# Substitutions in a minibinder against a Parvularcula SRPBCC protein

The target is an SRPBCC domain-containing protein from Parvularcula, possibly a single domain of it.

Target sequence: MQRSILTSTLALTALGIASAEVVTASDTGFKLKHEAVSPLAPDALWERLMEPSEWWDGAHSYSGDAANLSMEDSAGSYWREDWEGGSVIHGQILTVMKGKQLVLSAPFGPLHATGAECIWTIILAPAEGGGTKISSTHTVAGSEGTGLQELAGPVDFVMGNGIMRLAEAP

Starting binder sequence: NEKFEQFIAAAFKNPLPTIDELRALIREADRLIAAHDTGEIEFTEDEISTIKSMRGFDALQLEKKLA

Computed backbone of the complex, before any changes:
């Protein structure tokens, strides 16, 4: 059974119009969409994307410190967090098209234990004026009774915050 | 709102919270909802809806652990 969910739009201030949206949500999954425009050119934004320690909010990490986050730009490598108390694979990289497209299997946060398949896709494309349009989707699919509908809003907030921070010039 | 951001951060800090941790998260959500209801803390509609959704997820996880 599929239920419609309230669409939220997140307004960004960084040189462009941005949006955040829970596209669908049900007990078996959800889809999120986030868009933003960065003043960085695609190659520069790609380099920033590959350094999550520079843009991800450390408050949304297990260690509380974004400096513990790292990523390599090759399929099969990881977005990971390492600190004295532990280590986590936040996502495995499935696709790298340098400067253009990144796809991860990424069960962030509470999604980690739900058993859901979580595919995060980030597409970079040139924008007018020399910047970059970021298009981000997060597709989650899993079993009923695991709380996926309830997680759509919280995950939308965390991922939207991340995309807005990625878009900012350093 | 800083209280909202702190709440979400705490909820995302442990992927497999214990029964006690789930109870603590639910208590904090209830405290924030009550503070919103009395006007002590003002959350946007999206923020309060998100707090309630996260509470619902945590309550479901707690129920499953107690079953």
């Amino acid at each position: 059974m599929q239920r419609s969910i309230l669409t939220s739009t997140l307004a960004l201030t960084a040189l462009g119009i941005a949006s955040a949206e829970v596209v669908t949500a049900s007990d078996t999954g959800f889809k999120l969409k986030h868009e933003a425009v960065s003043p960085l050119a695609p190659d520069a934004l790609w380099e920033r994307l590959m350094e999550p320690s520079e843009w991800w909010d450390g408050a949304h990490s297990y260690s509380g410190d974004a400096a513990n986050l790292s990523m390599e730009d090759s399929a099969g490598s990881y977005w990971r967090e390492d600190w004295e108390g532990g280590s986590v694979i936040h996502g495995q990289i499935l696709t790298v098209m340098k400067g253009k497209q990144l796809v991860l299997s990424a069960p962030f946060g509470p999604l980690h234990a739900t058993g859901a398949e979580c595919i995060w896709t980030i597409i970079l494309a040139p924008a007018e004026g020399g910047g970059t349009k970021i298009s981000s989707t997060h597709t989650v699919a899993g079993s009923e009774g695991t709380g996926l509908q309830e997680l759509a809003g919280p995950v939308d907030f965390v991922m939207g915050n991340g995309i807005m921070r990625l878009a900012e010039a350093p | 709102n800083e209280k909202f951001e702190q709440f979400i951060a705490a909820a995302f800090k442990n992927p497999l919270p214990t029964i006690d941790e789930l109870r603590a998260l639910i208590r904090e959500a209830d405290r924030l909802i009550a503070a919103h209801d009395t006007g002590e803390i003002e959350f946007t509609e999206d923020e309060i809806s998100t707090i309630k959704s996260m509470r619902g997820f945590d309550a479901l996880q707690l129920e499953k652990k107690l079953a």

All structures and binding outcomes described here are computed predictions, and none comes from a laboratory measurement.

## Trial 1: Glu5Asp and Phe12Leu

Both substitutions fall in the binder's first helix. Glu5 only grazes target Phe157, whereas Phe12 rests against target Gly109, Pro110, Pro154, Val155 and Val158. The pair is strongly disfavored by the calculation, and the starting design remains the parent sequence.

Asp5 makes no steady contact, and Leu12 reaches only Pro110. Leucine is probably too small to span this nonpolar patch, although the effects of the two substitutions cannot be separated.

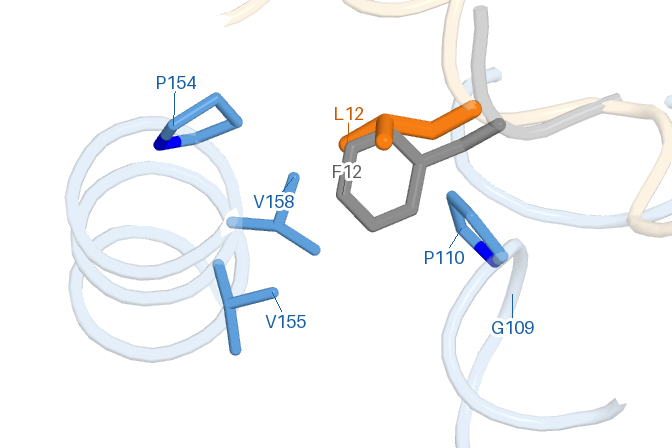
Phe12Leu beside target Gly109, Pro110, Pro154, Val155 and Val158, with the old side chain gray, the new one orange and target residues blue. Each close-up shows one of several predicted models, with close polar atoms joined by dashes; the description keeps to bonds found in a majority of the models.

## Trial 2: Met54Ile

Met54, in the binder's third helix, lies against target Leu151 and Pro154. The isoleucine variant is a poorer predicted binder and is set aside.

Ile54 keeps Pro154 but loses Leu151, suggesting that a shorter, β-branched side chain lacks methionine's flexible reach. Binder Glu5 also comes close to the like charge of target Asp57, which may add to the cost.

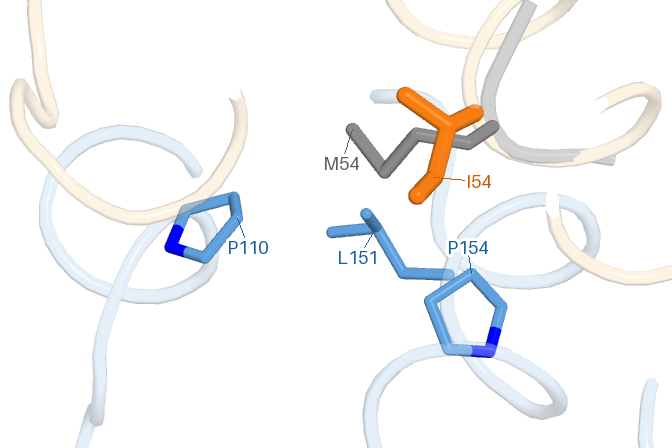
Met54Ile with target Pro110, Leu151 and Pro154.

## Trial 3: Phe57Met

One turn along the same helix, binder Phe57 contacts target Pro110, Thr114, Gly147 and Leu151. Methionine here is predicted to be highly deleterious, so the phenylalanine stays.

The variant cannot be placed on the target with confidence. Since both residues are hydrophobic, the site likely depends on the broad, rigid face of a ring.

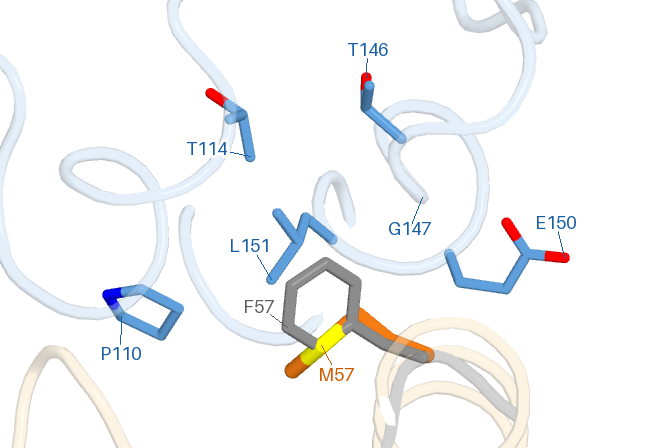
Phe57Met with target Pro110, Thr114, Gly147 and Leu151.

## Trial 4: Phe12Trp

A larger ring replaces binder Phe12, which bridges the target loop at Gly109 and Pro110 and the target helix at Pro154, Val155 and Val158. The substitution is favored by the calculation and enters the parent sequence.

Trp12 keeps all these partners and adds target His60, so the indole appears to fill the site more completely. Elsewhere, binder Met54 gains contact with Pro110, and binder Gln61 forms a hydrogen bond to the backbone of target Thr146.

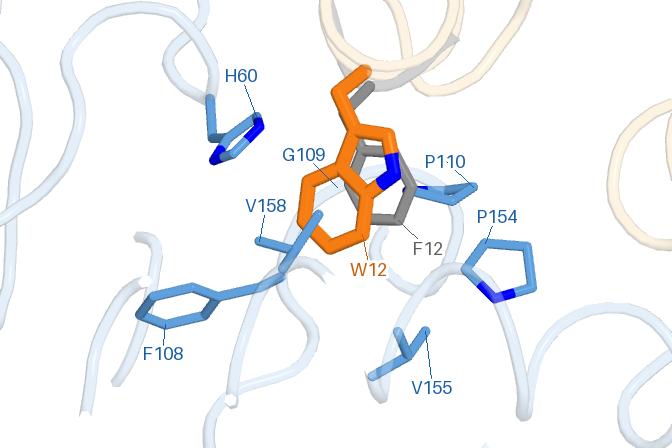
Phe12Trp among target His60, Gly109, Pro110, Pro154, Val155 and Val158.

## Trial 5: Trp12Val and Thr50Ser

Two binder side chains shrink together: Trp12, which stretches from target His60 to Val158, and Thr50, which touches target Pro154 from the third helix. The result is a much poorer predicted binder, and neither substitution is kept.

No reliable bound arrangement emerges. Trading the indole for a small branched group is the likelier cause, though the methyl lost at position 50 may also matter.

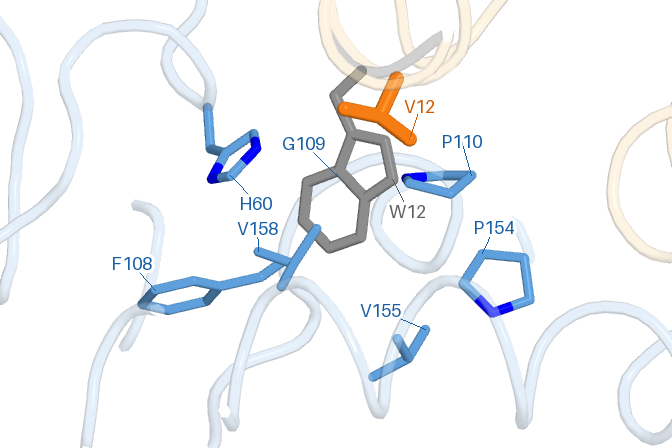
Trp12Val, laid onto the parent's pose, with target His60, Pro110, Pro154 and Val158.

## Trial 6: Phe4Leu and Trp12Tyr

Binder Phe4 leans on target Phe157, while Trp12 occupies the site bordered by target His60, Pro110 and Val158. The calculation strongly disfavors this combination, leaving the parent sequence as it is.

Leu4 still meets Phe157, and binder Leu60 settles against target Thr146. Tyr12, however, retains only Gly109, Pro110 and Val158. Its hydroxyl may be ill suited to these nonpolar surroundings, and losing the ring at position 4 could contribute too.

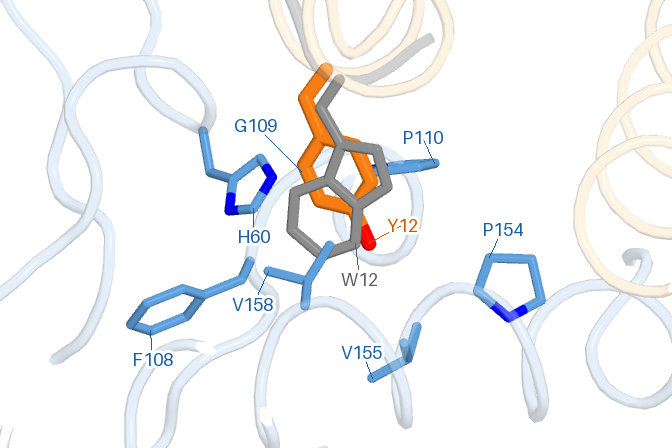
Trp12Tyr with target His60, Gly109, Pro110, Pro154, Val155 and Val158.

## Trial 7: Trp12Phe and Met54Val

This trial restores the binder's original Phe12 and shortens Met54. The outgoing side chains both touch target Pro110 and Pro154, and Met54 also reaches Leu151. Together the substitutions are predicted to be very deleterious and are discarded.

Phe12 lacks the tryptophan's contacts with His60 and Gly109, and Val54 holds only Pro154. Both losses plausibly count, since phenylalanine at 12 and a β-branched residue at 54 have each fared less well separately.

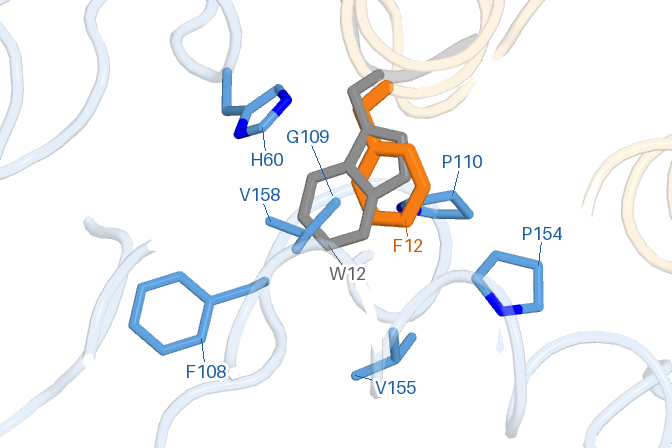
Trp12Phe with target His60, Gly109, Pro110, Pro154, Val155 and Val158.

## Trial 8: Ser53Lys

In the parent sequence, Ser53 of the third helix sits against target Pro154. Lysine is disfavored by the calculation, and serine is retained.

Lys53 touches both Pro154 and target Glu150, but forms no salt bridge with the glutamate. The contacts do not explain the decline, although a long, charged side chain may be awkward to accommodate here.

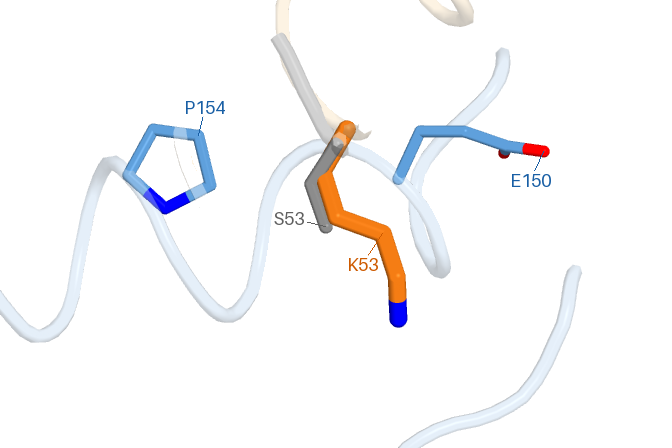
Ser53Lys beside target Glu150 and Pro154.

## Trial 9: Phe4Met and Phe57Leu

Two binder rings give way to nonaromatic side chains. Phe4 contacts target Phe157, and Phe57 now contacts target Gly147 and Leu151. This variant is a far poorer predicted binder and goes no further.

Its position on the target is uncertain. The result echoes Phe57Met and fits a need for a ring at 57, but Phe4Met may share responsibility.

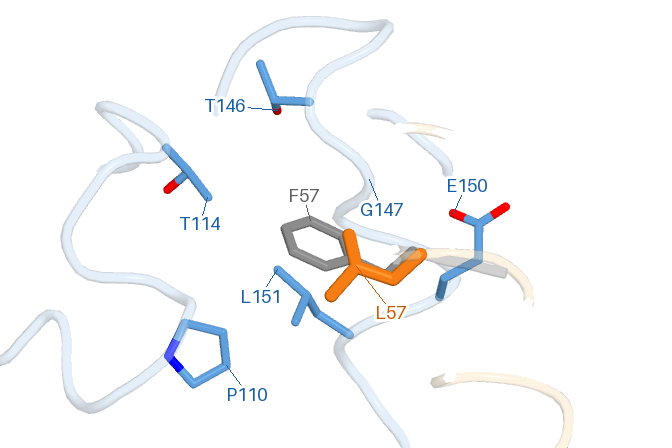
Phe57Leu with target Pro110, Thr114, Gly147 and Leu151.

## Trial 10: Ile8Gln and Pro15Val

Binder Ile8, in the first helix, adjoins target Phe157. Pro15, in the following loop, nestles against target Tyr62 and His112. Replacing both is heavily disfavored by the calculation, so the parent sequence stands.

Val15 preserves the proline's partners, but Gln8 merely skims target Ala59, His60, Phe157 and Val158. Binder Ala9 also loses Ala59, and Trp12 loses Val155. A polar amide at 8, a less constrained loop at 15, or both may loosen the first helix's fit.

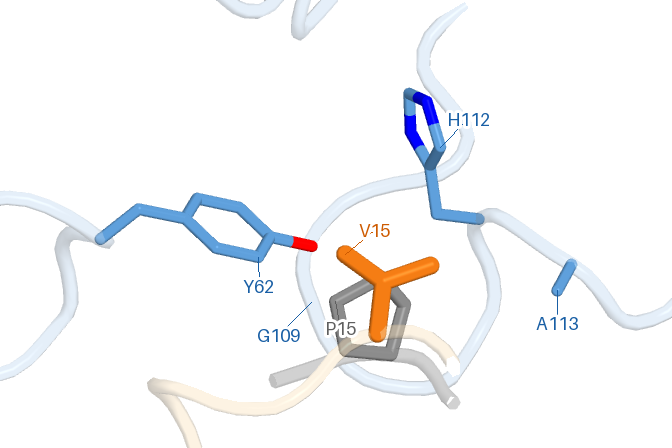
Pro15Val with target Tyr62, Gly109, His112 and Ala113.

## Trial 11: Leu60Lys

Binder Leu60, late in the third helix, makes only glancing contact with target Gly145, Thr146 and Gly147. Lysine is predicted to be essentially neutral and is not adopted.

Lys60 lies along target Glu150 and forms salt bridges with it and with target Asp27. Such ion pairs at an interface's edge may barely repay the cost of shedding water and ordering a flexible side chain.

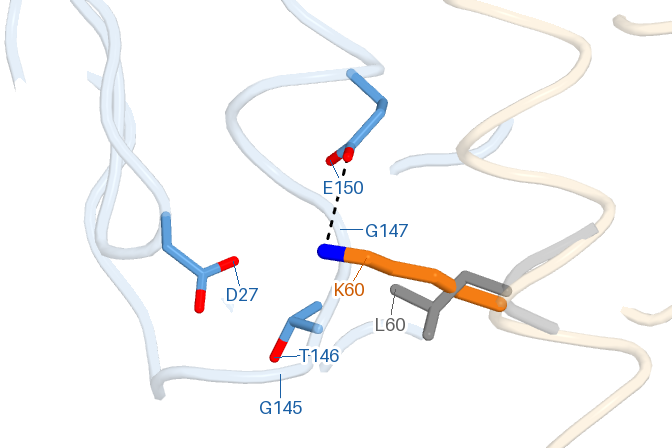
Leu60Lys with target Asp27, Gly145, Thr146, Gly147 and Glu150.

## Trial 12: Asn14Ser and Phe57Trp

Asn14, in a binder loop, has no lasting target contact, while binder Phe57 rests on target Gly147 and Leu151. The double variant is a better predicted binder and becomes the parent sequence.

Ser14 just brushes target Tyr62. Trp57 keeps the phenylalanine's partners and extends to target Thr114, Thr146 and Glu150, although the Met54 contact with Pro110 and the Gln61 hydrogen bond disappear. The indole's wider coverage is a plausible explanation, but neither substitution is tested alone.

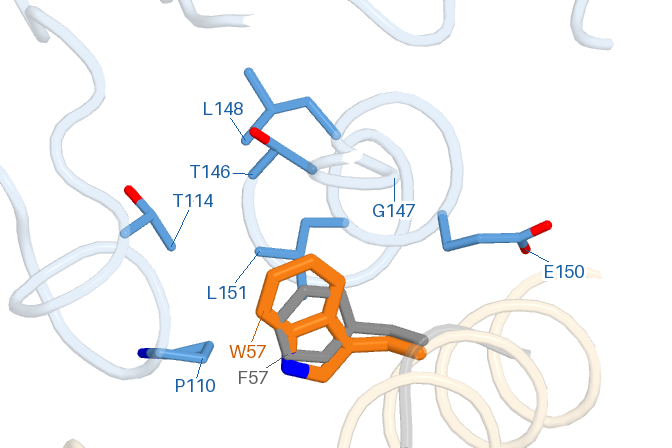
Phe57Trp with target Thr114, Thr146, Gly147, Glu150 and Leu151.

## Trial 13: Glu45Asp and Thr50Asp

Both positions belong to the binder's third helix, where Glu45 makes no steady target contact and Thr50 touches target Pro154. The pair is predicted to be beneficial, and both aspartates are carried forward.

Asp45 likewise stays clear of the target, while Asp50 meets Gly153 as well as Pro154. A short side chain may fit closely against this stretch of target helix, but the contacts reveal no role for the charge, and the gain cannot be assigned to either aspartate.

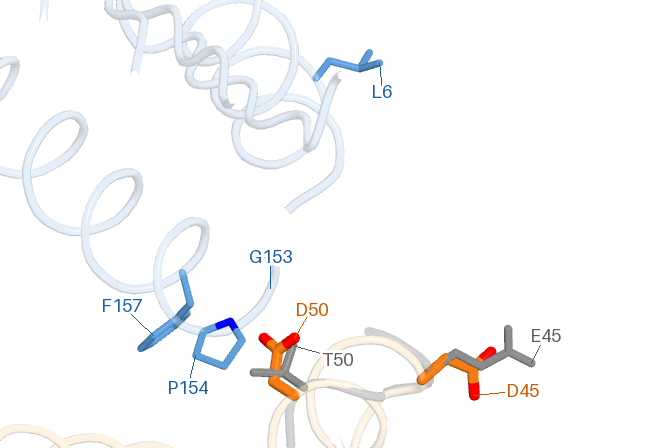
Thr50Asp and Glu45Asp, shown with target Gly153, Pro154 and Phe157.

## Trial 14: Lys13Ile and Ser53Gly

Lys13, in the loop after the binder's first helix, lightly touches target Gly58, Ala59, Ser61, Tyr62 and Gly64. Binder Ser53 lies against target Glu150 and Pro154. The calculation is largely indifferent to the pair, and the parent sequence is unchanged.

Ile13 grazes Ser61 and Tyr62, and Gly53 keeps only faint contact with Glu150. Unless their effects cancel, neither original side chain seems to contribute much.

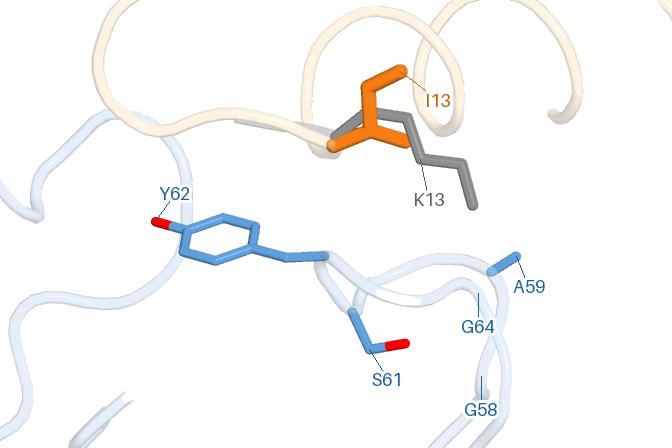
Lys13Ile with target Gly58, Ala59, Ser61, Tyr62 and Gly64.

## Trial 15: Asp50Trp and Ser53Phe

Aromatic residues replace binder Asp50, which contacts target Gly153 and Pro154, and Ser53, which contacts Glu150 and Pro154. Predicted to be severely deleterious, both substitutions are dropped.

The model finds no convincing way to dock the variant. The two helices probably approach too closely here to admit one or both rings.

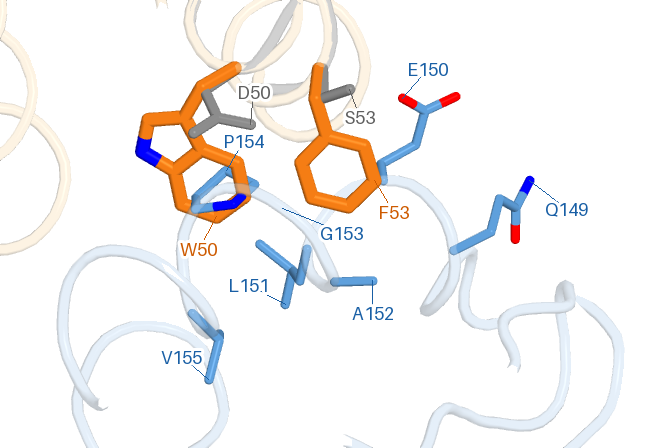
Asp50Trp and Ser53Phe, laid onto the parent's pose, with target Glu150, Gly153 and Pro154.

## Trial 16: Phe4Ala

This substitution removes the ring by which binder Phe4 meets target Phe157. The alanine variant is a poorer predicted binder, so Phe4 remains.

Ala4 has no steady target contact. Binder Glu5 moves against Phe157, and Lys13 forms hydrogen bonds to the backbone of target Ala59 and Ser61, but these apparently do not make up for the lost aromatic contact.

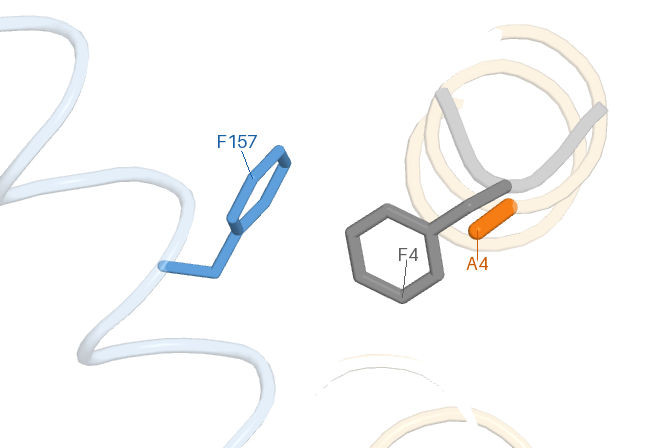
Phe4Ala beside target Phe157.

## The resulting design

The best design overall carries Phe12Trp, Asn14Ser, Glu45Asp, Thr50Asp and Phe57Trp. It is a far better predicted binder than the starting design, and its interface is modelled with confidence.

Final binder sequence: NEKFEQFIAAAWKSPLPTIDELRALIREADRLIAAHDTGEIEFTDDEISDIKSMRGWDALQLEKKLA

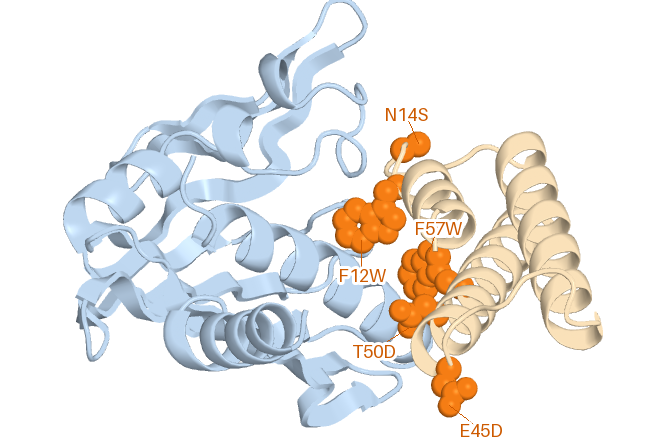
The final complex, with the target pale blue, the binder pale orange and side chains that differ from the start as orange spheres.

## What this target wants from a binder

The predictions favor large aromatic side chains at binder positions 12 and 57. In the final model, Trp12 covers target Phe108, Gly109, Pro110, Val155 and Val158, while Trp57 covers Thr114, Thr146, Gly147 and Leu151. The preference for tryptophan is shown directly at 12, but only alongside Asn14Ser at 57.

Around these anchors, the calculations favor a long, unbranched Met54 reaching target Leu151 and Pro154, and a Phe4 ring against target Phe157. Binder Ile8, also against Phe157, and Pro15, against target Tyr62 and His112, appear worth keeping, though they are only changed together. Lesser-known contributors, untested by substitution, are binder Ala9 against target Ala59, Leu16 against Ala113, and Lys64, hydrogen-bonded to the backbone of Gly145.

Binder positions 50 and 53, facing the target helix around Pro154, seem best served by compact residues such as aspartate and serine. The predictions argue against bulk there, against smaller or nonaromatic residues at 12 and 57, and against β-branching at 54. Peripheral salt bridges from position 60 bring no predicted gain, so the calculations chiefly reward close fit over the target's nonpolar surface.